# Fitting a nanobody to a surface of helices and loops

A protein surface that mixes greasy side chains with charged and polar groups sets a binder two tasks. It must cover the nonpolar parts closely, and it must offer partners to any polar groups it takes away from water. Our site is such a mixture, formed by helices and loops of a retrotransposon Copia-like N-terminal domain-containing protein from Cajanus cajan.

The target sequence: MNSSPPSPPPPPIHANPVNTVPPKNLPPNSHLSLTFSHTISEKLDTKNYLLWCQQVEPVIKGHRLHHYLVNPQIPQKFATLANRDAGRISESYLAWEQQDQLLLSWLQSSMSKDMLTRVIGCKSSFQLWDKIHSYFHSHMNAKARQLRNELRSTTLENMSISEYVL

The starting nanobody: QVQLQESGGGLVQAGGSLRLSCAASGSIFIMSTMGWYRQAPGKQRELVAHSFESGYTYYADSVKGRFTISRDNAKNTVYLQMNSLKPEDTAVYYCNARRYDASLNLYEYWGQGTQVTVSS

Predicted complex (target, then binder):
């Protein structure tokens, strides 16, 4: 029985795994993104947090690194006690560390010097990410309280407190 | 000594809602990312949602838009509001508190879990 169908095209790189609605438990992507080609032209400062977030998050998601920031799963540094005693660091930890440090360096390059001095001591990208958001969350809460105090009149009862713009 | 205590689990029909609560000691709560994980029978424990100390929140794709995590800092309590529940949401739900120190040492605490069962 002879069949000569054309060779199927190779599957798309981004094809979902076979056989079901894809599970969310896909293996971690093992590729490295060594260089971020996108430069954030306006560095993070005290006045542009929301704009900065809108610009950096798509870049991070495009490199498939958002999970380093929002759900870090740091591999075991030593696969066994014998490896720990011998000082042999696991390949998965080294790969994680290389990518994490490139992301950290890129995030820092997107920040003003003043902002960098406010978040000193971060050794990983998720620590930096958390400190940035913590800083602005505190300042936005303080600013919201100040704005409410300045807007104490009957006309203010008709305004939305949740908006940043007055 | 109980450091994290979940409550609010139970049986609910598909499409229904439940609200889980997790009470934490103040020293654990203040410095931690609070989270909810779940484990269905025969499956690995999976992340459902995180509420970061910063106020930033994260959701697994399977629950995004249906579940909401929130914190009450005055009560040292984190909540998981679960709407539009599906039978696949059936699991034991665990409260989690985690913090990495400056040297990347993990400090992590788990509750005992609360059963959520969604009938079809």
């Amino acid at each position: 029985m002879n069949s000569s169908p054309p060779s199927p095209p190779p599957p798309p790189i981004h094809a979902n795994p076979v056989n079901t609605v894809p599970p969310k438990n896909l293996p971690p992507n093992s590729h490295l993104s060594l260089t971020f080609s996108h430069t954030i032209s306006e560095k993070l400062d005290t006045k542009n947090y929301l704009l900065w977030c809108q610009q950096v998050e798509p870049v991070i998601k495009g490199h498939r690194l958002h999970h380093y920031l929002v759900n870090p799963q740091i591999p075991q540094k030593f696969a066994t006690l014998a490896n720990r005693d011998a000082g042999r660091i696991s390949e998965s930890y080294l790969a994680w560390e290389q990518q994490d440090q490139l992301l950290l360096s890129w995030l820092q390059s997107s920040m003003s010097k003043d902002m960098l001095t406010r978040v000193i001591g971060c050794k990983s990208s998720f620590q930096l990410w958390d400190k940035i958001h913590s800083y602005f969350h505190s300042h936005m809460n303080a600013k919201a309280r100040q704005l409410r105090n300045e807007l104490r009149s009957t006309t203010l009862e008709n305004m939305s407190i949740s908006e940043y713009v007055l | 000594q109980v450091q994290l205590q979940e409550s609010g689990g139970g049986l609910v029909q598909a499409g229904g809602s439940l609200r889980l609560s997790c009470a934490a000691s103040g020293s654990i709560f203040i410095m931690s990312t609070m989270g909810w994980y779940r484990q269905a029978p025969g499956k690995q424990r999976e992340l459902v949602a995180h509420s970061f100390e910063s106020g930033y929140t994260y959701y697994a794709d399977s629950v995004k838009g249906r579940f909401t995590i929130s914190r009450d800092n005055a009560k040292n309590t984190v909540y998981l509001q679960m709407n539009s529940l599906k039978p696949e949401d059936t699991a034991v739900y665990y409260c989690n508190a985690r913090r990495y120190d400056a040297s990347l040492n993990l400090y992590e605490y788990w509750g005992q879990g609360t059963q959520v069962t969604v009938s079809s």

All structures and binding changes here are computed, and none is confirmed by measurement. Each step makes one or more swaps in the template, meaning the best design so far. Numbering is sequential along each chain, not by an antibody scheme.

## Step 1: Tyr58 to Asn, Ala102 to Phe, Ser103 to Gly

The binder's Tyr58, in CDR2, rests against the target's Val70. In CDR3, Ala102 grazes the target's Lys123, and Ser103 has no lasting contact. Together, the swaps are predicted to reduce affinity. The variant has no reliable docked position, and the three effects cannot be separated. The template stays.

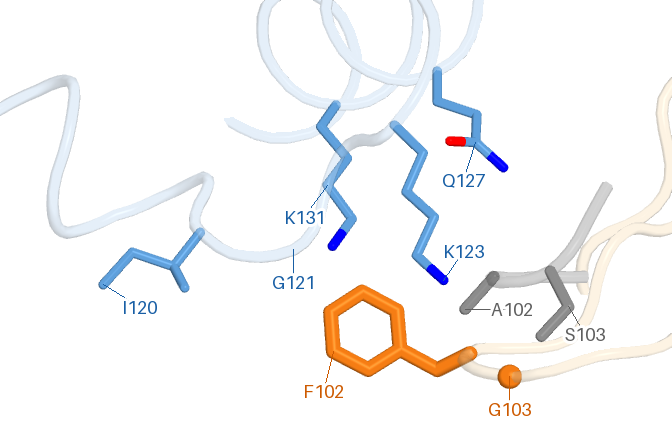
Ala102 to Phe and Ser103 to Gly near the target's Lys123 and Gln127, with old side chains gray, new ones orange and target residues blue. Throughout, dashed lines are the polar contacts of just the one model drawn; the text goes by what most predictions agree on, which may be fewer bonds.

## Step 2: Tyr58 to Asn

This time only the ring against the target's Val70 is replaced. The computed result is a loss in binding, again without a dependable placement. Small, polar asparagine probably covers valine poorly. The swap is dropped.

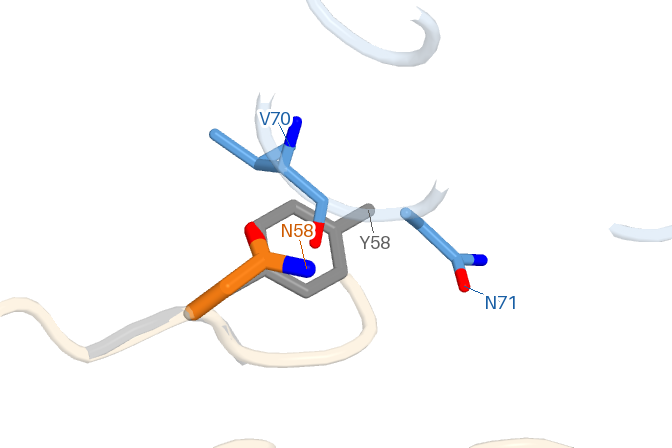
Tyr58 to Asn, with the target's Val70 and Asn71.

## Step 3: Phe52 to Gln

The binder's Phe52, also in CDR2, leans on the same Val70. Glutamine is expected to make a less potent binder than the template. No trustworthy complex emerges, so perhaps the amide cannot make up for the ring in this setting. Phe52 stays.

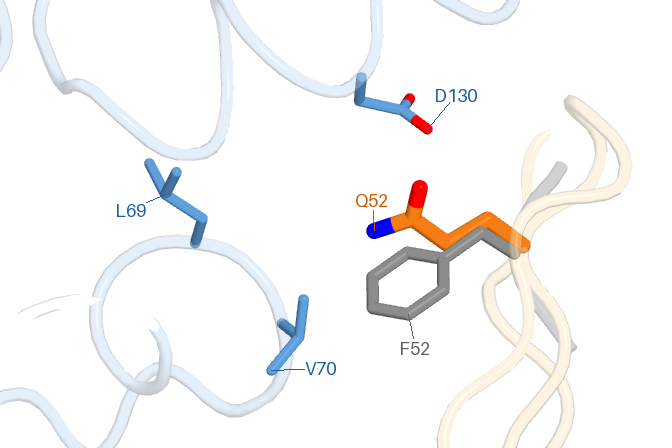
Phe52 to Gln, with the target's Leu69, Val70 and Asp130.

## Step 4: Tyr58 to Ile

Here a branched hydrocarbon replaces the tyrosine on the target's Val70. The swap is predicted to lower affinity, and docking is uncertain. Being hydrophobic is apparently not enough at this position, so the template is unchanged.

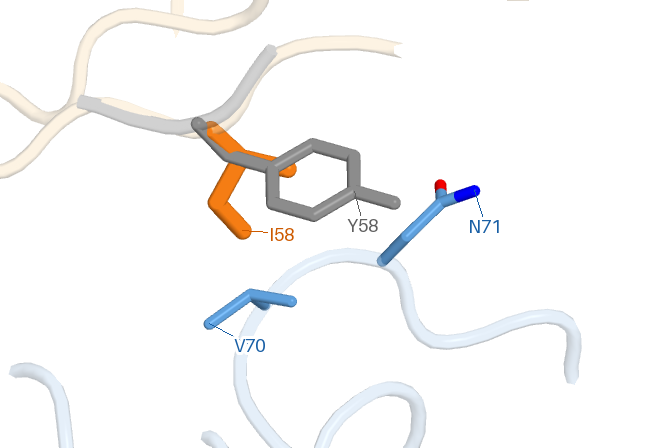
Tyr58 to Ile, with the target's Val70 and Asn71.

## Step 5: His50 to Leu

In CDR2, His50 hydrogen bonds to the backbone of the target's Val70 and touches Asn71. Modelled binding shows a gain over the template. The binder shifts, Leu50 packs against Val70, and the binder's Ser54 loses its hydrogen bond to the target's Asp130. A good nonpolar fit seems to outweigh the lost bonds. Leu50 is carried forward.

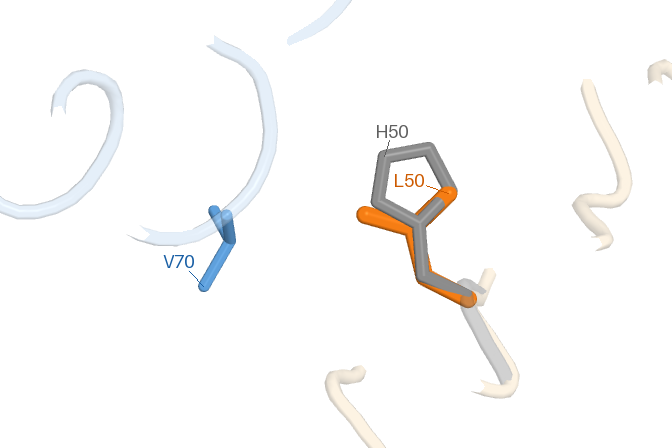
His50 to Leu, with the target's Val70.

## Step 6: Glu53 to Gly, Tyr100 to Glu, Leu104 to Lys

CDR2's Glu53 now forms a salt bridge with the target's Arg148. In CDR3, Tyr100 hydrogen bonds to the backbone of the target's Pro72 and Ile74 and packs on both and on Phe126. Its neighbor Leu104 touches the target's Ile74, Trp96 and Phe126.

The trio is expected to make the binder far less potent, and it has no credible placement. Putting charges on a greasy patch is a plausible cause, though no swap is isolated. None is kept.

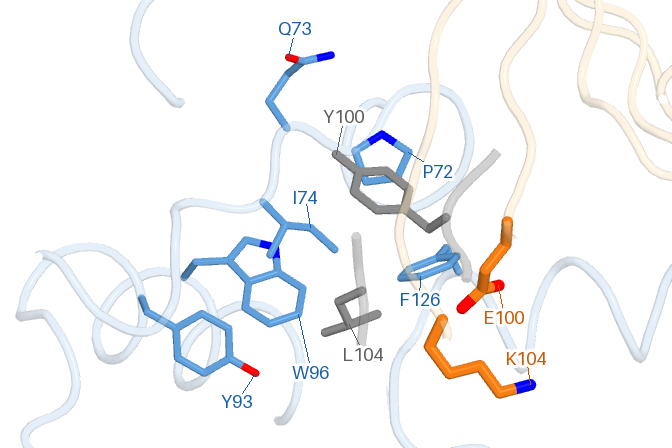
Tyr100 to Glu and Leu104 to Lys, with the target's Pro72, Ile74, Trp96 and Phe126.

## Step 7: Tyr58 to Met

In this template, Tyr58 lies against the target's His66 as well as Val70. Methionine is predicted to reduce affinity sharply, leaving the docking unresolved. A flexible chain may be a poor substitute for a flat, rigid ring. Tyr58 remains.

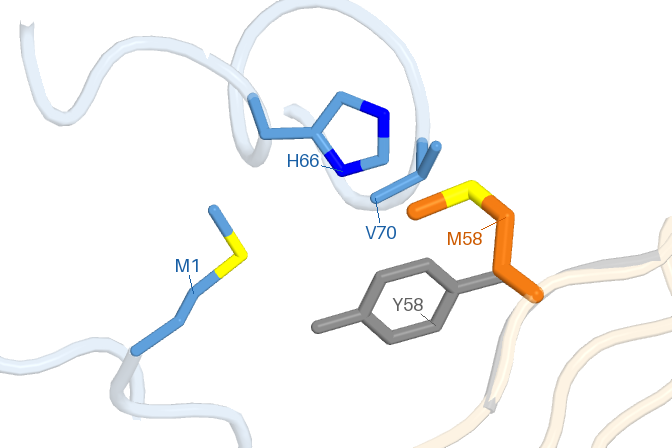
Tyr58 to Met, with the target's His66 and Val70.

## Step 8: Glu53 to Arg

This swap reverses the charge of the residue paired with the target's Arg148. The computed outcome is a gain in binding. The binder shifts, but Arg53 makes no persistent contact, so contacts do not explain the gain. Glu53 sat close to the target's Asp130 in the starting design, and a positive charge may suit that neighborhood better. Arg53 joins the template.

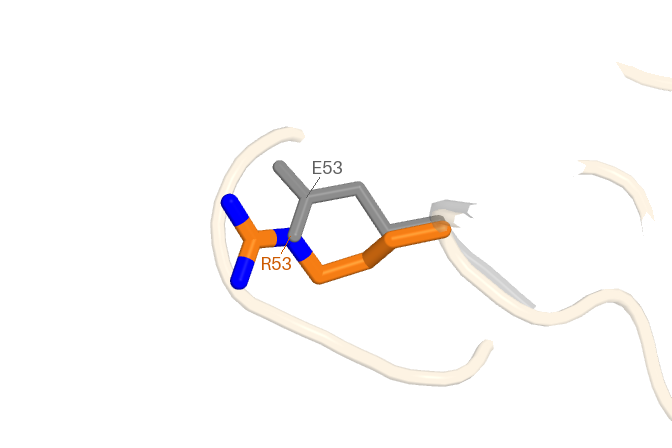
Glu53 to Arg, with no target residue near enough to be drawn.

## Step 9: Leu50 to His, Tyr58 to Asn, Asn105 to Thr

The binder's Leu50 and Tyr58 both cover the target's Val70, with Tyr58 also reaching His66. Asn105, in CDR3, has no steady partner. The combination is expected to bind much less potently, and its position is unreliable. That fits the earlier preferences for Leu50 and Tyr58, though the share of each swap is unknown. The template stands.

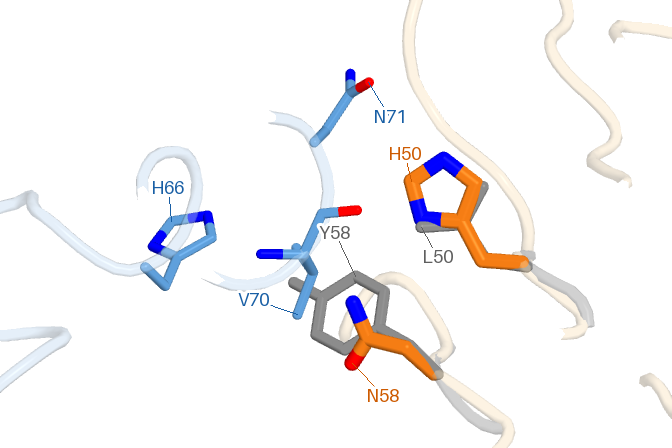
Tyr58 to Asn and Leu50 to His, with the target's His66, Val70 and Asn71.

## Step 10: Tyr100 to Leu

The binder's Tyr100 packs on the target's Pro72, Ile74 and Phe126 while hydrogen bonding to the backbone of the first two. Leucine is predicted to cut affinity greatly, and no convincing complex forms. It lacks both the ring's shape and its hydroxyl, either of which may matter in this template. The swap is discarded.

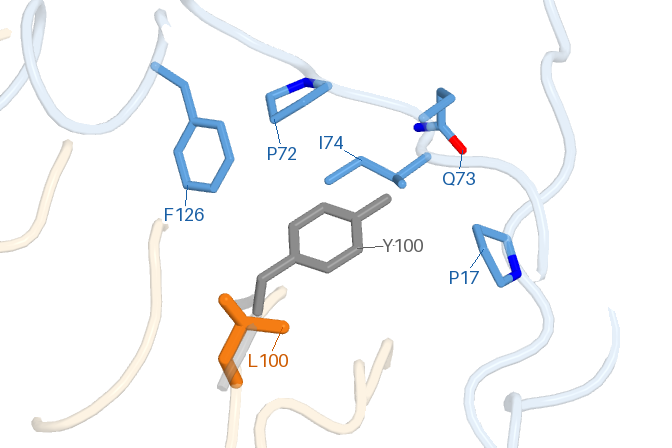
Tyr100 to Leu, with the target's Pro72, Ile74 and Phe126.

## Step 11: Phe52 to Gln

Phe52 still rests on the target's Val70, but the binder now carries Leu50 and Arg53. The modelled result is a gain in binding.

The binder shifts, and Gln52 hydrogen bonds to the backbone of the target's Leu69 and Val70. The binder's Arg53 gains a salt bridge to Asp130, its Tyr56 a hydrogen bond to His66, and its Leu50 a contact with Asn71. The same swap lost in step 3, so its value depends on context. Perhaps Leu50 now covers the valine, freeing position 52 for polar work. Gln52 is kept.

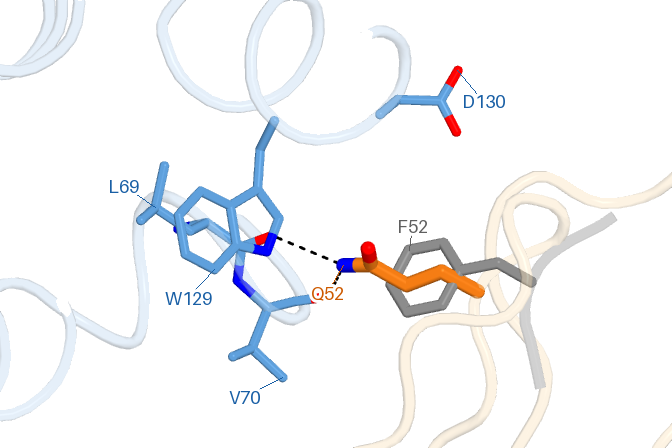
Phe52 to Gln, with the target's Leu69, Val70, Trp129 and Asp130.

## Step 12: Arg98 to Pro

Arg98, in CDR3, lies on the target's Asn71 and hydrogen bonds to Gln73 and the backbone of Asn71 and Pro72. Proline is expected to leave the binder far less potent, with no dependable docking. It cannot donate those bonds and may also distort the base of CDR3. Arg98 stays.

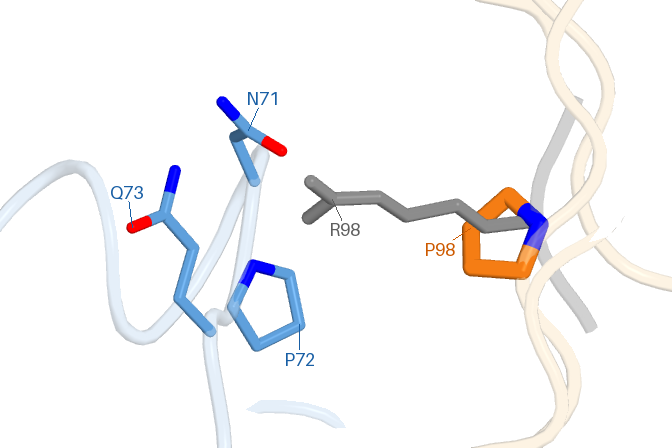
Arg98 to Pro, with the target's Asn71, Pro72 and Gln73.

## Step 13: Tyr58 to Met

Tyr58 still touches the target's His66 and Val70 as methionine is tried in the newer template. The swap is predicted to reduce affinity. Met58 keeps both contacts and the binder's Tyr56 gains packing on His66, so the contacts alone do not account for the loss. The ring's shape or rigidity may matter, and tyrosine is retained.

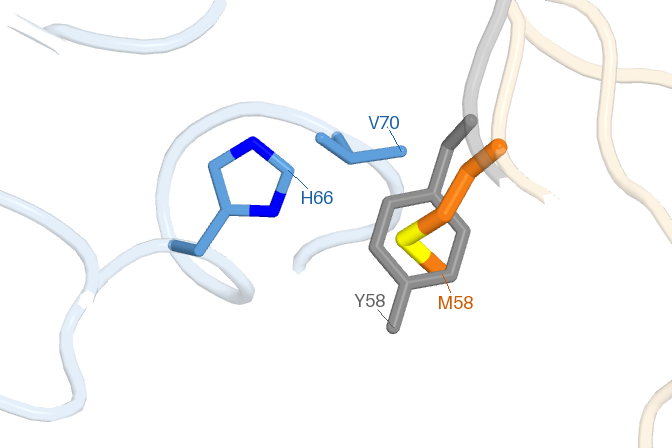
Tyr58 to Met beside the target's His66 and Val70.

## Step 14: Thr33 to Val, Arg98 to Lys, Tyr100 to Ile

Thr33, in CDR1, only brushes the target's Val70 and Asn71. Arg98 bonds to the target's loop from Asn71 to Gln73. Tyr100 bonds to Asn71 and the Pro72 backbone, and packs on Pro72, Ile74 and Phe126. The computed result of the three swaps is a gain in binding.

The binder shifts again. Val33 and its neighbor Ser32 reach the target's Phe126, Lys98 bonds to Asn71 and the Pro72 backbone, and Ile100 keeps tyrosine's packing partners without its hydrogen bonds. The binder's Leu106 adds packing on Ile74, and its Arg53 on Asp130.

Fuller coverage of the greasy patch may explain the gain, but no single swap can be credited. Nor does this show that isoleucine beats leucine, which was tried alone in a different template. All three are carried forward.

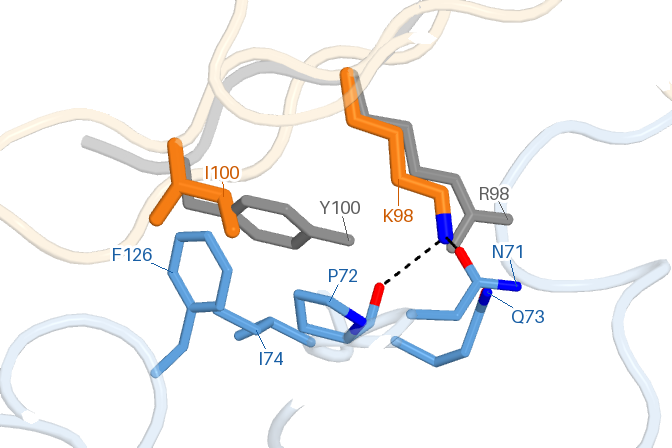
Tyr100 to Ile and Arg98 to Lys, with the target's Asn71, Pro72, Gln73, Ile74 and Phe126.

## Step 15: Leu106 to Phe

Leu106, in CDR3, sits against the target's Gln73 and Ile74. Phenylalanine is expected to leave the binder about equally potent. It touches the same residues, while the binder's Val33 gains contact with Pro72 and its Ser54 a backbone hydrogen bond with His137. Either hydrophobic side chain seems adequate here, and Leu106 stays.

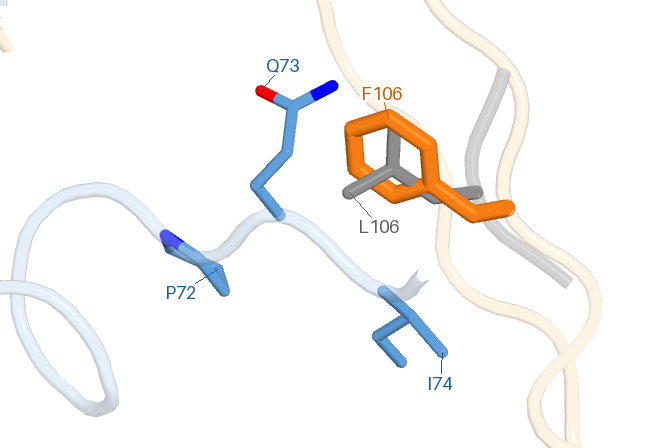
Leu106 to Phe, with the target's Pro72, Gln73 and Ile74.

## What this target wants

The best design is the one from step 14, carrying Val33, Leu50, Gln52, Arg53, Lys98 and Ile100. It is predicted to bind far better than the start, with a confidently modelled interface.

Its sequence: QVQLQESGGGLVQAGGSLRLSCAASGSIFIMSVMGWYRQAPGKQRELVALSQRSGYTYYADSVKGRFTISRDNAKNTVYLQMNSLKPEDTAVYYCNAKRIDASLNLYEYWGQGTQVTVSS

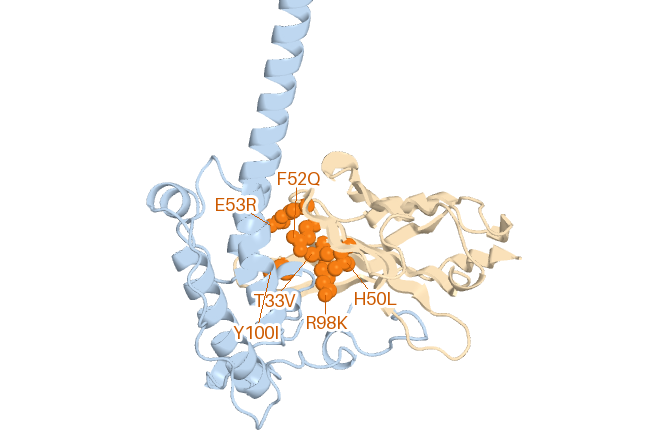
The whole complex, with the target pale blue, the binder pale orange and side chains that differ from the start as orange spheres.

Around the target's Val70, the predictions favor leucine at binder position 50 and tyrosine at 58. With Leu50 and Arg53 present, they favor glutamine at 52 to bond with the target's backbone. They also prefer a positive side chain at 53, near the target's Asp130. The binder's Tyr56, never varied, bonds to the target's Glu57 and His66.

Along the target's loop from Asn71 to Ile74, the favored design has a long hydrogen bond donor at 98. It covers the target's Pro72, Ile74, Trp96 and Phe126 with nonpolar side chains at 33, 100, 104 and 106, the last of which accepts leucine or phenylalanine.

The predictions argue against Asn, Ile or Met at 58, proline at 98, leucine as a lone swap at 100 and, more tentatively, charges at 100 and 104. These preferences can depend on neighboring residues, so a swap that loses in one template may deserve another try once its surroundings change.